The target was a MarR family transcriptional regulator from Desulfovibrionaceae.

Target sequence: MQYDIEQTASYLIYRVGRLLRIRVVQHFAEKGLDISPEQWELLLRIAEKGTPTLGDLADPLANDHPNVTRQVNGLVSLGLAVKTRHPEDRRSHVVSVSPQGQALINEHLPDLIEAKAEFFDGLDQNDVSSLITNLQTILGNLSR

Starting minibinder sequence: MSKIKKKLIKIFKEIIEAAKNKDLKLLISASRELTKIDKEVKEGDDNDEEVKKLIEILYELIVKIALRLSR

Predicted complex (target, then binder):
Amino acid sequence: MQYDIEQTASYLIYRVGRLLRIRVVQHFAEKGLDISPEQWELLLRIAEKGTPTLGDLADPLANDHPNVTRQVNGLVSLGLAVKTRHPEDRRSHVVSVSPQGQALINEHLPDLIEAKAEFFDGLDQNDVSSLITNLQTILGNLSR
Amino acid sequence: MSKIKKKLIKIFKEIIEAAKNKDLKLLISASRELTKIDKEVKEGDDNDEEVKKLIEILYELIVKIALRLSR
């Protein structure tokens, strides 16, 4: 059996990630919206957490606090999020989803989740659970 | 209880069932039903604040469950 780089786990993880990102870009572009996949994911994380701080939104594995600040400011400029001072710590801010941001989530989340589910056609729940566990292990190794 | 409120209660039950059974397809169907009702309420002249609040609560619940189930 000859070596095939395109069948390696690392290449497949990279390619799958890239293709998933492209589908989110295409979805919003087809709707005439200039929303990046990173902005979309950040908006969803804000919605899930309620009123997180900027620190709560930073990925500790990626140490990406300056990038998160930039992306939150982008969402605020689009009218999709609101940044206010933390009520108990004036040097920090909390972020919430605006009414317009909530409307965007409500309108687009079902389509994007349905498309994502179709990407996993042919995998049962045990397959997906094992994949998640393995990816989490790899992420942990990469954060060291 | 209005017909709209009865439909919203039905959607809530579907959301809870979807969460219990990890049924993403049922959750997506419930979300689309809710969006249809939301459009009807906005296009109508009904200004029932309780209905609007129920719709917002259901959207928030759908988003939280959808994110959990899709990960």
């Amino acid at each position: 059996m000859q070596y095939d780089i395109e069948q390696t786990a690392s290449y497949l993880i990279y390619r799958v990630g890239r293709l998933l990102r492209i589908r989110v870009v295409q979805h919003f572009a087809e709707k005439g919206l200039d929303i990046s996949p990173e902005q979309w994911e950040l908006l969803l994380r804000i919605a899930e957490k309620g009123t997180p701080t900027l620190g709560d939104l930073a990925d500790p594995l990626a140490n990406d606090h300056p990038n998160v600040t930039r992306q939150v400011n982008g969402l605020v400029s689009l009218g999709l999020a609101v940044k206010t001072r933390h009520p108990e710590d004036r040097r920090s801010h909390v972020v919430s989803v605006s009414p317009q941001g909530q409307a965007l989530i409500n309108e687009h989340l079902p389509d994007l989740i349905e498309a994502k589910a179709e990407f996993f056609d042919g995998l049962d729940q045990n397959d997906v659970s094992s994949l998640i566990t393995n990816l989490q292990t790899i992420l942990g190794n990469l954060s060291r | 209880m209005s017909k709209i409120k009865k439909k919203l209660i039905k959607i809530f039950k579907e959301i809870i069932e979807a969460a219990k059974n990890k049924d993403l397809k049922l959750l997506i169907s419930a979300s689309r039903e809710l969006t249809k009702i939301d459009k009807e309420v906005k296009e109508g002249d009904d200004n029932d604040e309780e209905v609007k609040k129920l719709i917002e609560i259901l959207y928030e619940l759908i988003v939280k469950i959808a994110l959990r189930l899709s990960r």

All structures and binding outcomes were computed, and none was measured.

## Round 1

Binder leucine 67, in helix 3, was changed to phenylalanine. The starting design had no reliable placement on the target, so the leucine's contacts were unknown. With this change, the binder was predicted to grip the target worse. The variant also lacked a reliable placement, leaving the decline unexplained.

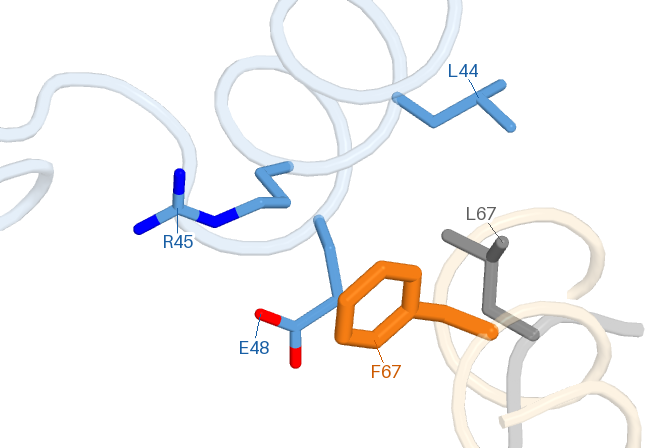
Leucine 67 to phenylalanine near target Leu44, Arg45 and Glu48, with the old side chain gray, the new one orange and target residues blue. Only one of the repeated predictions is pictured each time, with dashes for its possible hydrogen bonds; the text counts only contacts that most of the models share.

## Round 2

In the starting design, threonine 35 in helix 2 was changed to leucine, and terminal arginine 71 to alanine. Predicted binding improved greatly, and this variant became the current lead. It adopted a defined pose, with Leu35 against target Asn106 and Glu107, and Ala71 against target Phe120. Nonpolar side chains may have suited both patches better, although neither change was tested alone.

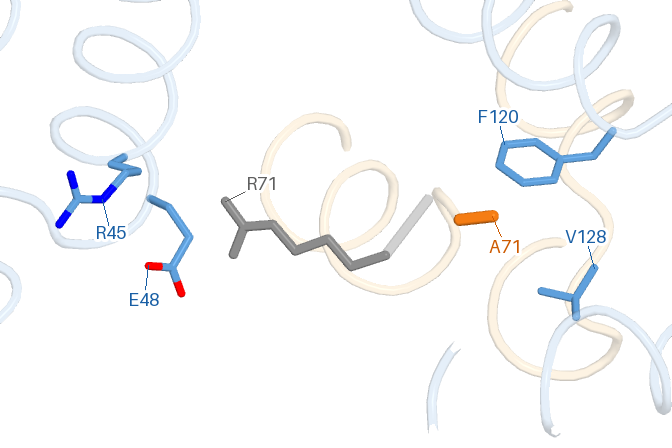
Arginine 71 to alanine, with target Arg45, Glu48, Phe120 and Val128.

## Round 3

Arginine 32 was changed to tyrosine, serine 70 to methionine and alanine 71 to tyrosine. The arginine, in helix 2, had rested on target Pro110 and formed salt bridges with Asp111 and Glu114. The serine had grazed target Ile113 and Lys116, and the alanine had met Phe120. The model indicated severely impaired binding, and no reliable pose remained. Lost charge pairing or crowding at the binder's tail could have been responsible.

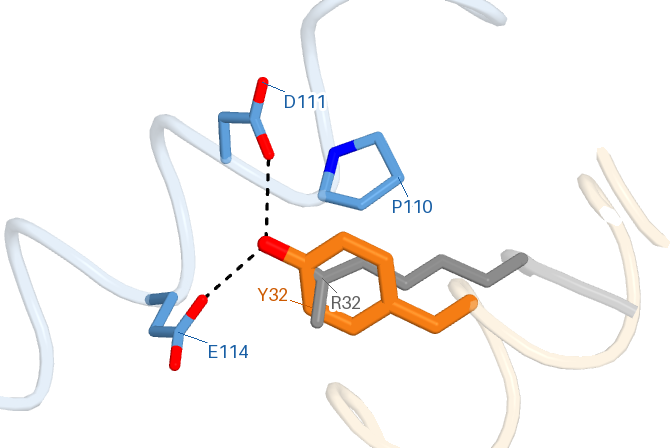
Arginine 32 to tyrosine, with target Pro110, Asp111 and Glu114.

## Round 4

Leucine 35, which lay against target Asn106 and Glu107, was changed to tyrosine, as was alanine 66, which met target Ile113 from helix 3. The result was predicted to be a far looser binder than the current lead. Tyr35 kept the same partners, while Tyr66 contacted target Leu109 and Ile113 and hydrogen-bonded to Lys116. Further contacts appeared elsewhere, so the contacts did not explain the decline.

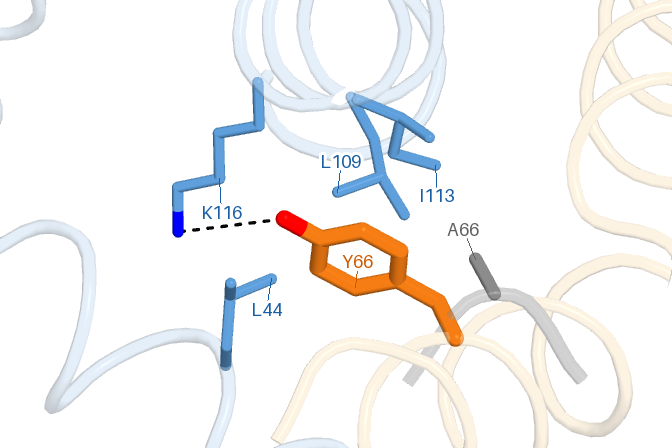
Alanine 66 to tyrosine, with target Leu44, Leu109, Ile113 and Lys116.

## Round 5

Leucine 27 was changed to phenylalanine, leucine 35 to alanine and tyrosine 59 to glutamine. Leu27 in helix 2 had no stable target contact, Leu35 touched target Asn106 and Glu107, and Tyr59 reached that same asparagine from helix 3. In this variant, predicted recognition of the target was much poorer. Phe27 met target Ile113 and Gln59 met target Gln102 and Asn106, but Ala35 only brushed the asparagine. Reduced packing at position 35 may have outweighed the gains.

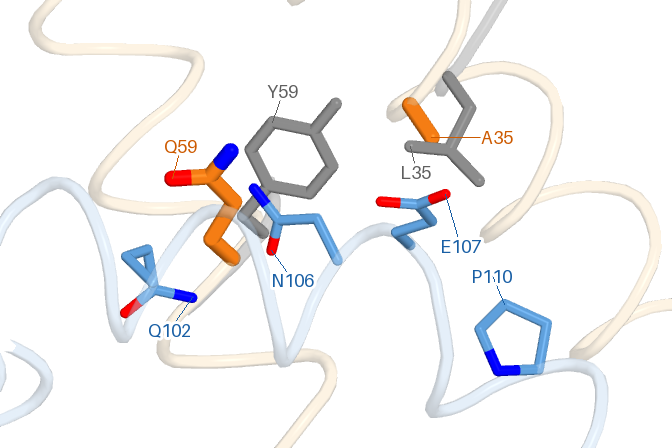
Leucine 35 to alanine and tyrosine 59 to glutamine, with target Gln102, Asn106, Glu107 and Pro110.

## Round 6

Arginine 32 was changed to tyrosine, and lysine 64 and alanine 66 to glycine. On the target, the arginine had engaged Pro110, Asp111 and Glu114, the lysine had grazed Glu48, and the alanine had touched Ile113. With these changes, the modelled grip was far worse, and the binder could no longer be placed reliably. Tyrosine cannot form arginine's salt bridges, and two flexible glycines may also have destabilized helix 3.

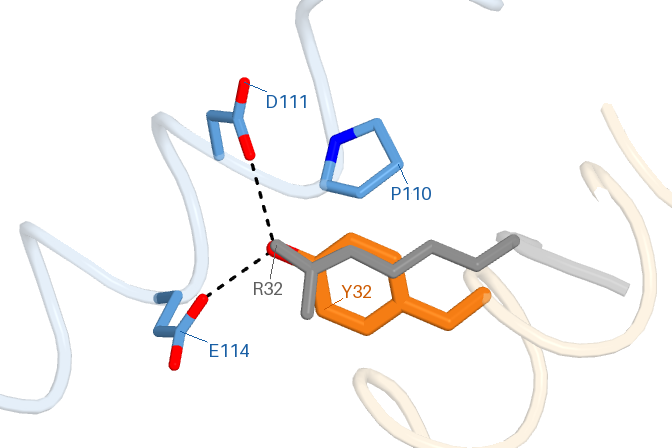
Arginine 32 to tyrosine, beside target Pro110, Asp111 and Glu114.

## Round 7

Valine 63, which contacted target Leu109 from helix 3, was changed to phenylalanine. Computed binding improved, and the variant became the current lead. The ring retained target Leu109 and also reached Ala47, Glu48 and Ile105. It probably filled a largely nonpolar hollow that valine was too short to span. Meanwhile, binder Arg32 lost contact with target Pro110, and binder Leu67 with target Leu44.

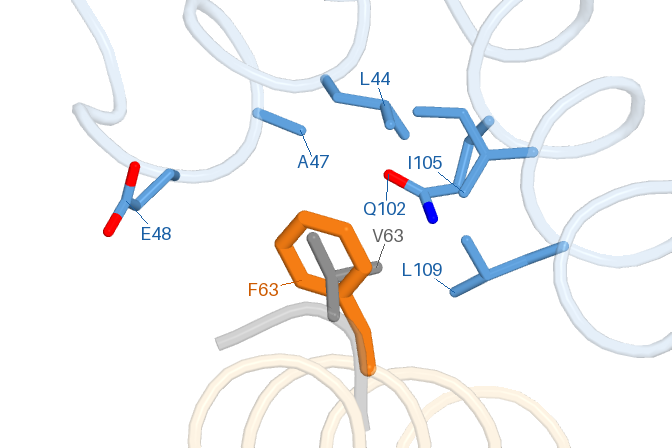
Valine 63 to phenylalanine, with target Leu44, Ala47, Glu48, Gln102, Ile105 and Leu109.

## Round 8

In helix 2, leucine 24 was changed to isoleucine, arginine 32 to lysine and leucine 35 to phenylalanine. Their respective target partners had been Ile113, the Asp111 and Glu114 pair, and Glu107. The model indicated strongly impaired binding. All those contacts persisted, including the salt bridges, and binder Ile28 gained target Pro110. The contacts therefore offered no clear cause.

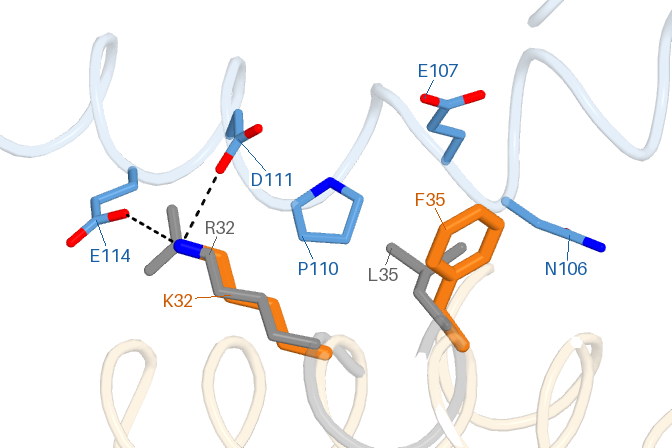
Arginine 32 to lysine and leucine 35 to phenylalanine, with target Glu107, Pro110, Asp111 and Glu114.

## Round 9

Leucines 35 and 67, which rested on target Glu107 and Glu48 respectively, were both changed to phenylalanine. The resulting binder was predicted to be looser than the current lead. Phe35 kept its partner, whereas Phe67 only skimmed target Leu44 and Glu48. Together with round 1, this suggested that an aromatic ring fitted position 67 less well than leucine.

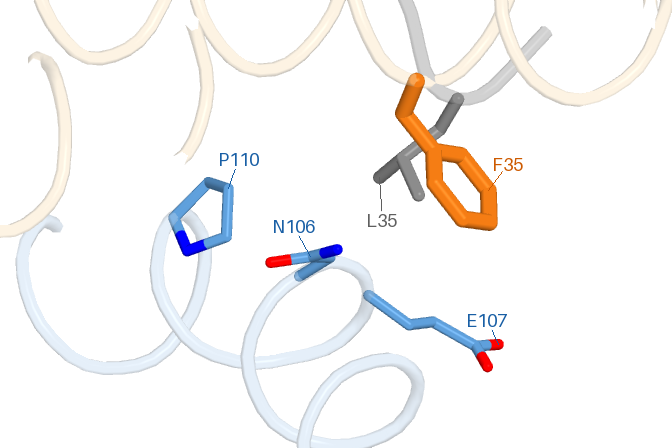
Leucine 35 to phenylalanine, with target Asn106, Glu107 and Pro110.

## Round 10

Isoleucine 9 was changed to leucine, arginine 32 to tyrosine and glutamate 33 to lysine. Only the arginine had consistently engaged the target, at Asp111 and Glu114. Modelled recognition was much poorer in this variant. Tyr32 lay on target Pro110 and hydrogen-bonded to Glu114, while the other new residues made no lasting contact. A neutral hydroxyl was probably a poor substitute for a positive charge at this acidic patch.

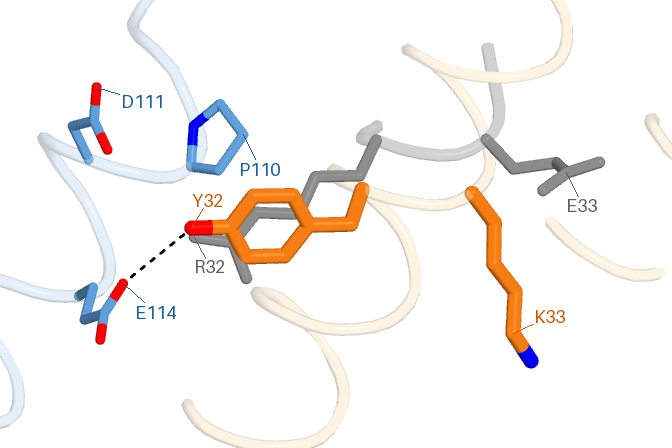
Arginine 32 to tyrosine and glutamate 33 to lysine, with target Pro110, Asp111 and Glu114.

## Round 11

Serine 31 was changed to alanine, glutamate 60 to glutamine and alanine 71 to proline. The serine, in helix 2, touched target Pro110, while the other two had no stable target contact in the current lead. With these changes, the binder was predicted to grip better, and all three were carried forward.

Ala31 stayed on target Pro110, and Gln60 in helix 3 grazed target Gln102. Pro71 settled against target Lys116, Ala117 and Phe120, with a backbone hydrogen bond to the lysine. Its rigid ring may have anchored the tail, although its contribution was not isolated.

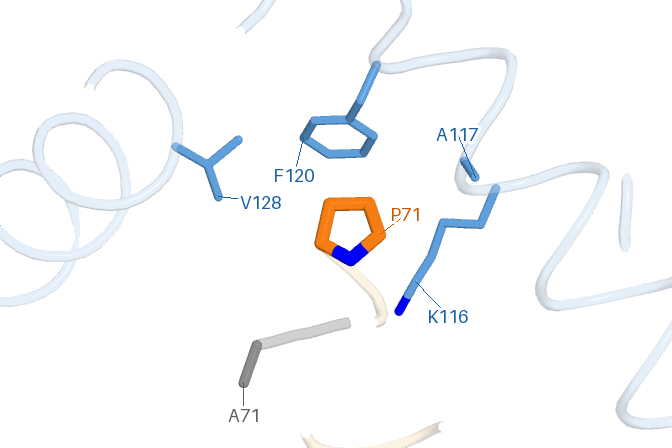
Alanine 71 to proline, with the old binder laid onto the new pose near target Lys116, Ala117, Phe120 and Val128.

## Round 12

Tyrosine 59, which lay against target Asn106, was changed to methionine. Predicted binding was reduced. Methionine touched the same asparagine, so no lost partner accounted for the result. A flat ring may sit against the amide better than a flexible chain does.

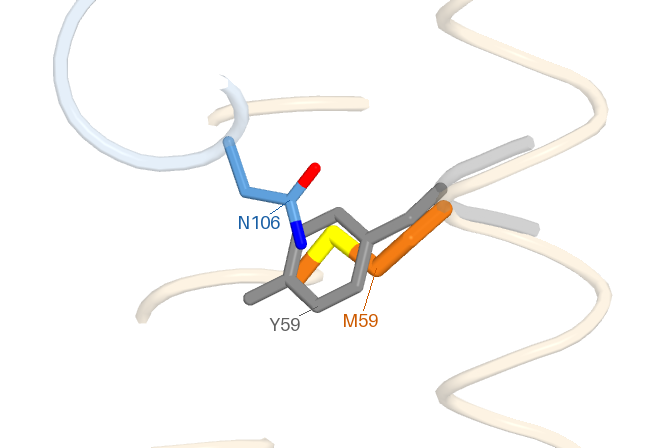
Tyrosine 59 to methionine, with target Asn106.

## Round 13

Serine 29, a helix 2 residue without a regular target partner, was changed to lysine. The model indicated essentially unaltered binding, and the change was not kept. The lysine found no partner either, suggesting that this position lay outside the interface.

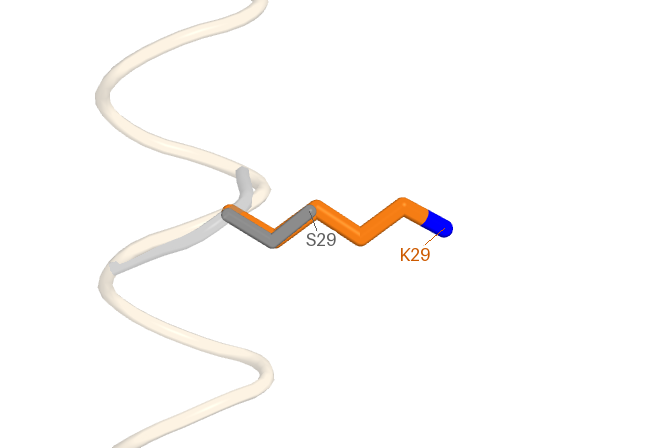
Serine 29 to lysine, with no target residue near enough to be drawn.

## Round 14

Alanine 31 was changed to isoleucine, arginine 32 to alanine and leucine 35 to isoleucine. Together they had covered target Glu107, Pro110, Asp111 and Glu114. The variant was expected to bind far more loosely than the current lead, and it had no dependable pose. Removal of the positive charge probably contributed, and the beta-branched isoleucines may have fitted this helix face poorly.

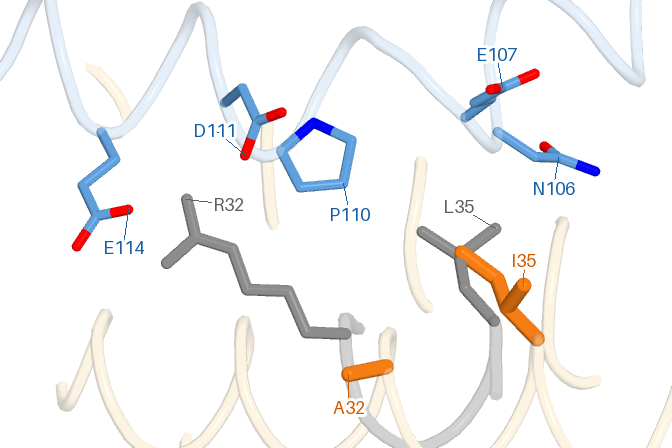
Leucine 35 to isoleucine and arginine 32 to alanine, with target Glu107, Pro110, Asp111 and Glu114.

## Round 15

Isoleucine 9 in helix 1 was changed to leucine, leucine 54 in helix 3 to methionine, and tyrosine 59 to histidine. Only the tyrosine had a steady target partner, Asn106. Predicted recognition remained about the same, and the current lead stood. His59 preserved the contact, possibly because it also offered a flat ring, while Leu9 and Met54 stayed off the interface.

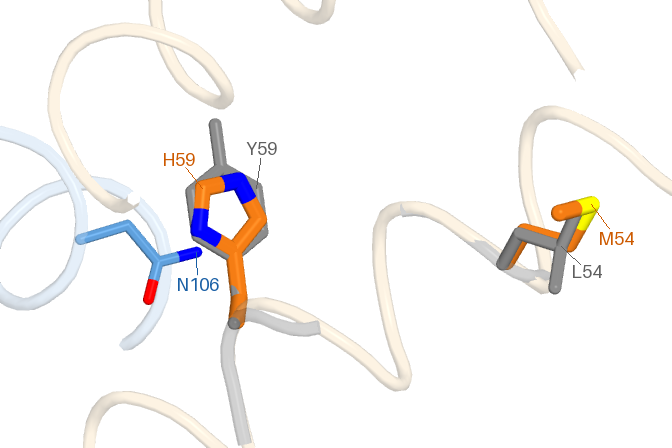
Tyrosine 59 to histidine and leucine 54 to methionine, with target Asn106.

## Round 16

Isoleucine 4, outside the interface in helix 1, was changed to proline, and tyrosine 59, on target Asn106, to histidine. The modelled grip was about the same, and neither change was kept. His59 again met the asparagine, and Pro4 made no stable target contact. Proline usually disrupts helices but was perhaps tolerated so near the start of the chain.

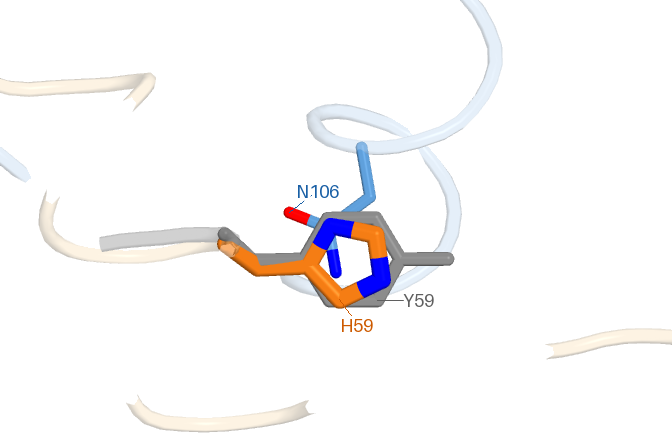
Tyrosine 59 to histidine, with target Asn106.

## Round 17

Isoleucine 9, which lacked a target partner, was changed to leucine, and tyrosine 59, which touched target Asn106, to histidine. Computed binding was essentially unchanged, leaving the current lead in place. The contacts at both positions were as before. This tolerance made Leu9 an unlikely cause of the decline in round 10.

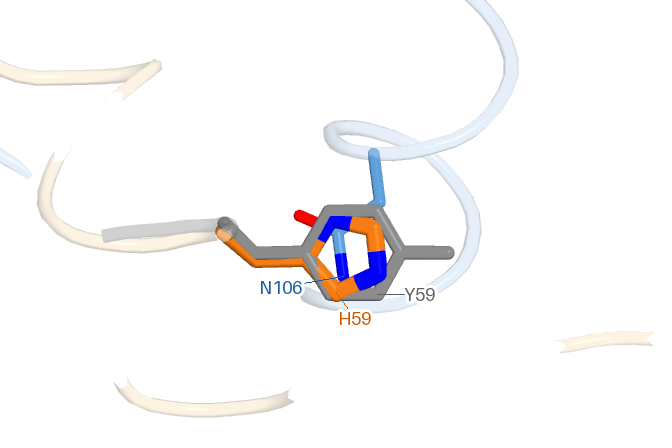
Tyrosine 59 to histidine, beside target Asn106.

## Round 18

Lysine 22 was changed to arginine, tyrosine 59 to threonine and phenylalanine 63 to tyrosine. On the target, the lysine had grazed Gln125 from a loop, the tyrosine had met Asn106, and the phenylalanine had contacted Leu44, Ala47, Glu48, Ile105 and Leu109. The model indicated severely impaired binding.

Arg22 kept the marginal contact, Thr59 only brushed target Gln102 and Asn106, and Tyr63 retained just target Ile105 and Leu109. The added hydroxyl at position 63 may have been unwelcome in the nonpolar hollow, and threonine may have been too small to replace a ring.

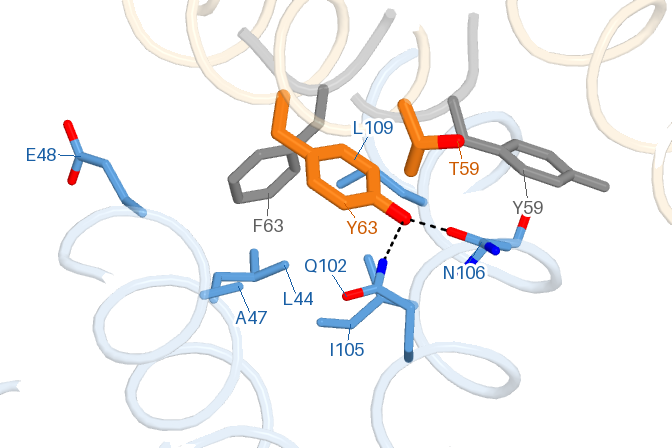
Phenylalanine 63 to tyrosine and tyrosine 59 to threonine, with target Leu44, Ala47, Glu48, Ile105, Asn106 and Leu109.

## Round 19

Tyrosine 59, the partner of target Asn106, was changed to histidine alone. The resulting binder was predicted to be about as tight as the current lead, which was retained. His59 lay against the same asparagine, supporting the inference that either ring could serve there.

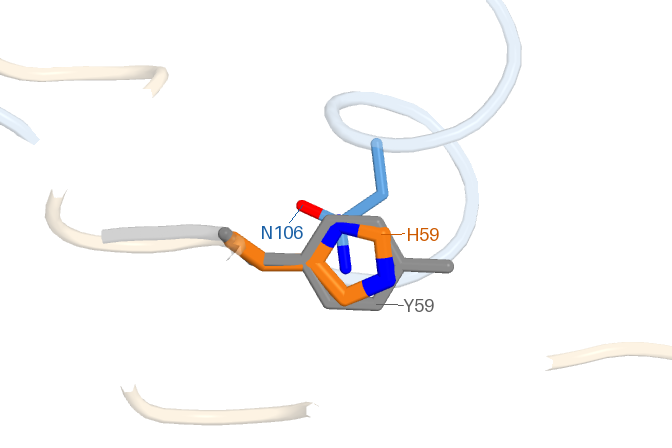
Tyrosine 59 to histidine, near target Asn106.

## Overall result

The best design came from round 11: MSKIKKKLIKIFKEIIEAAKNKDLKLLISAARELLKIDKEVKEGDDNDEEVKKLIEILYQLIFKIALRLSP

It differed from the start by serine 31 to alanine, threonine 35 to leucine, glutamate 60 to glutamine, valine 63 to phenylalanine and arginine 71 to proline. It was predicted to bind far better than the starting design, through a confidently modelled interface.

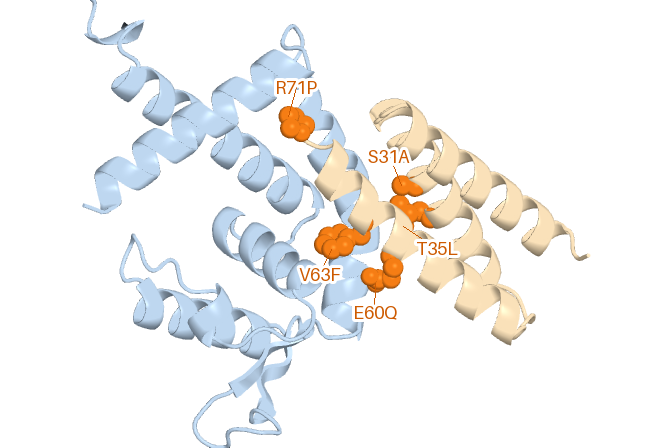
The final complex, with the target pale blue, the binder pale orange and side chains that differ from the start as orange spheres.

## What the predictions favored

On binder helix 3, the predictions favored phenylalanine at position 63, spanning target Leu44, Ala47, Glu48, Ile105 and Leu109. This was the only gain traced to a single change. Position 59 suited a flat ring, tyrosine or histidine, against target Asn106, and position 67 suited leucine against target Glu48.

On helix 2, they favored arginine at position 32, paired with target Asp111 and Glu114, a small residue at 31 against target Pro110, and leucine at 35 against target Glu107. Binder Leu24 and Ile28 added nonpolar cover over target Ile113. At the tail, Ser70 and Pro71 hydrogen-bonded to target Lys116, and the compact proline also met target Ala117 and Phe120. These preferences were less certain, as they rested on combined changes or on the modelled contacts alone.

The predictions disfavored methionine at position 59 and phenylalanine at 67. Every combination that replaced binder Arg32 or Leu35 also fared worse, even with conservative substitutes, as did those placing tyrosine at 63 or either tyrosine or glycine at 66. Extra contacts did not by themselves improve predicted binding, which appeared to depend more on matching each side chain's size, shape and charge to its patch of the target.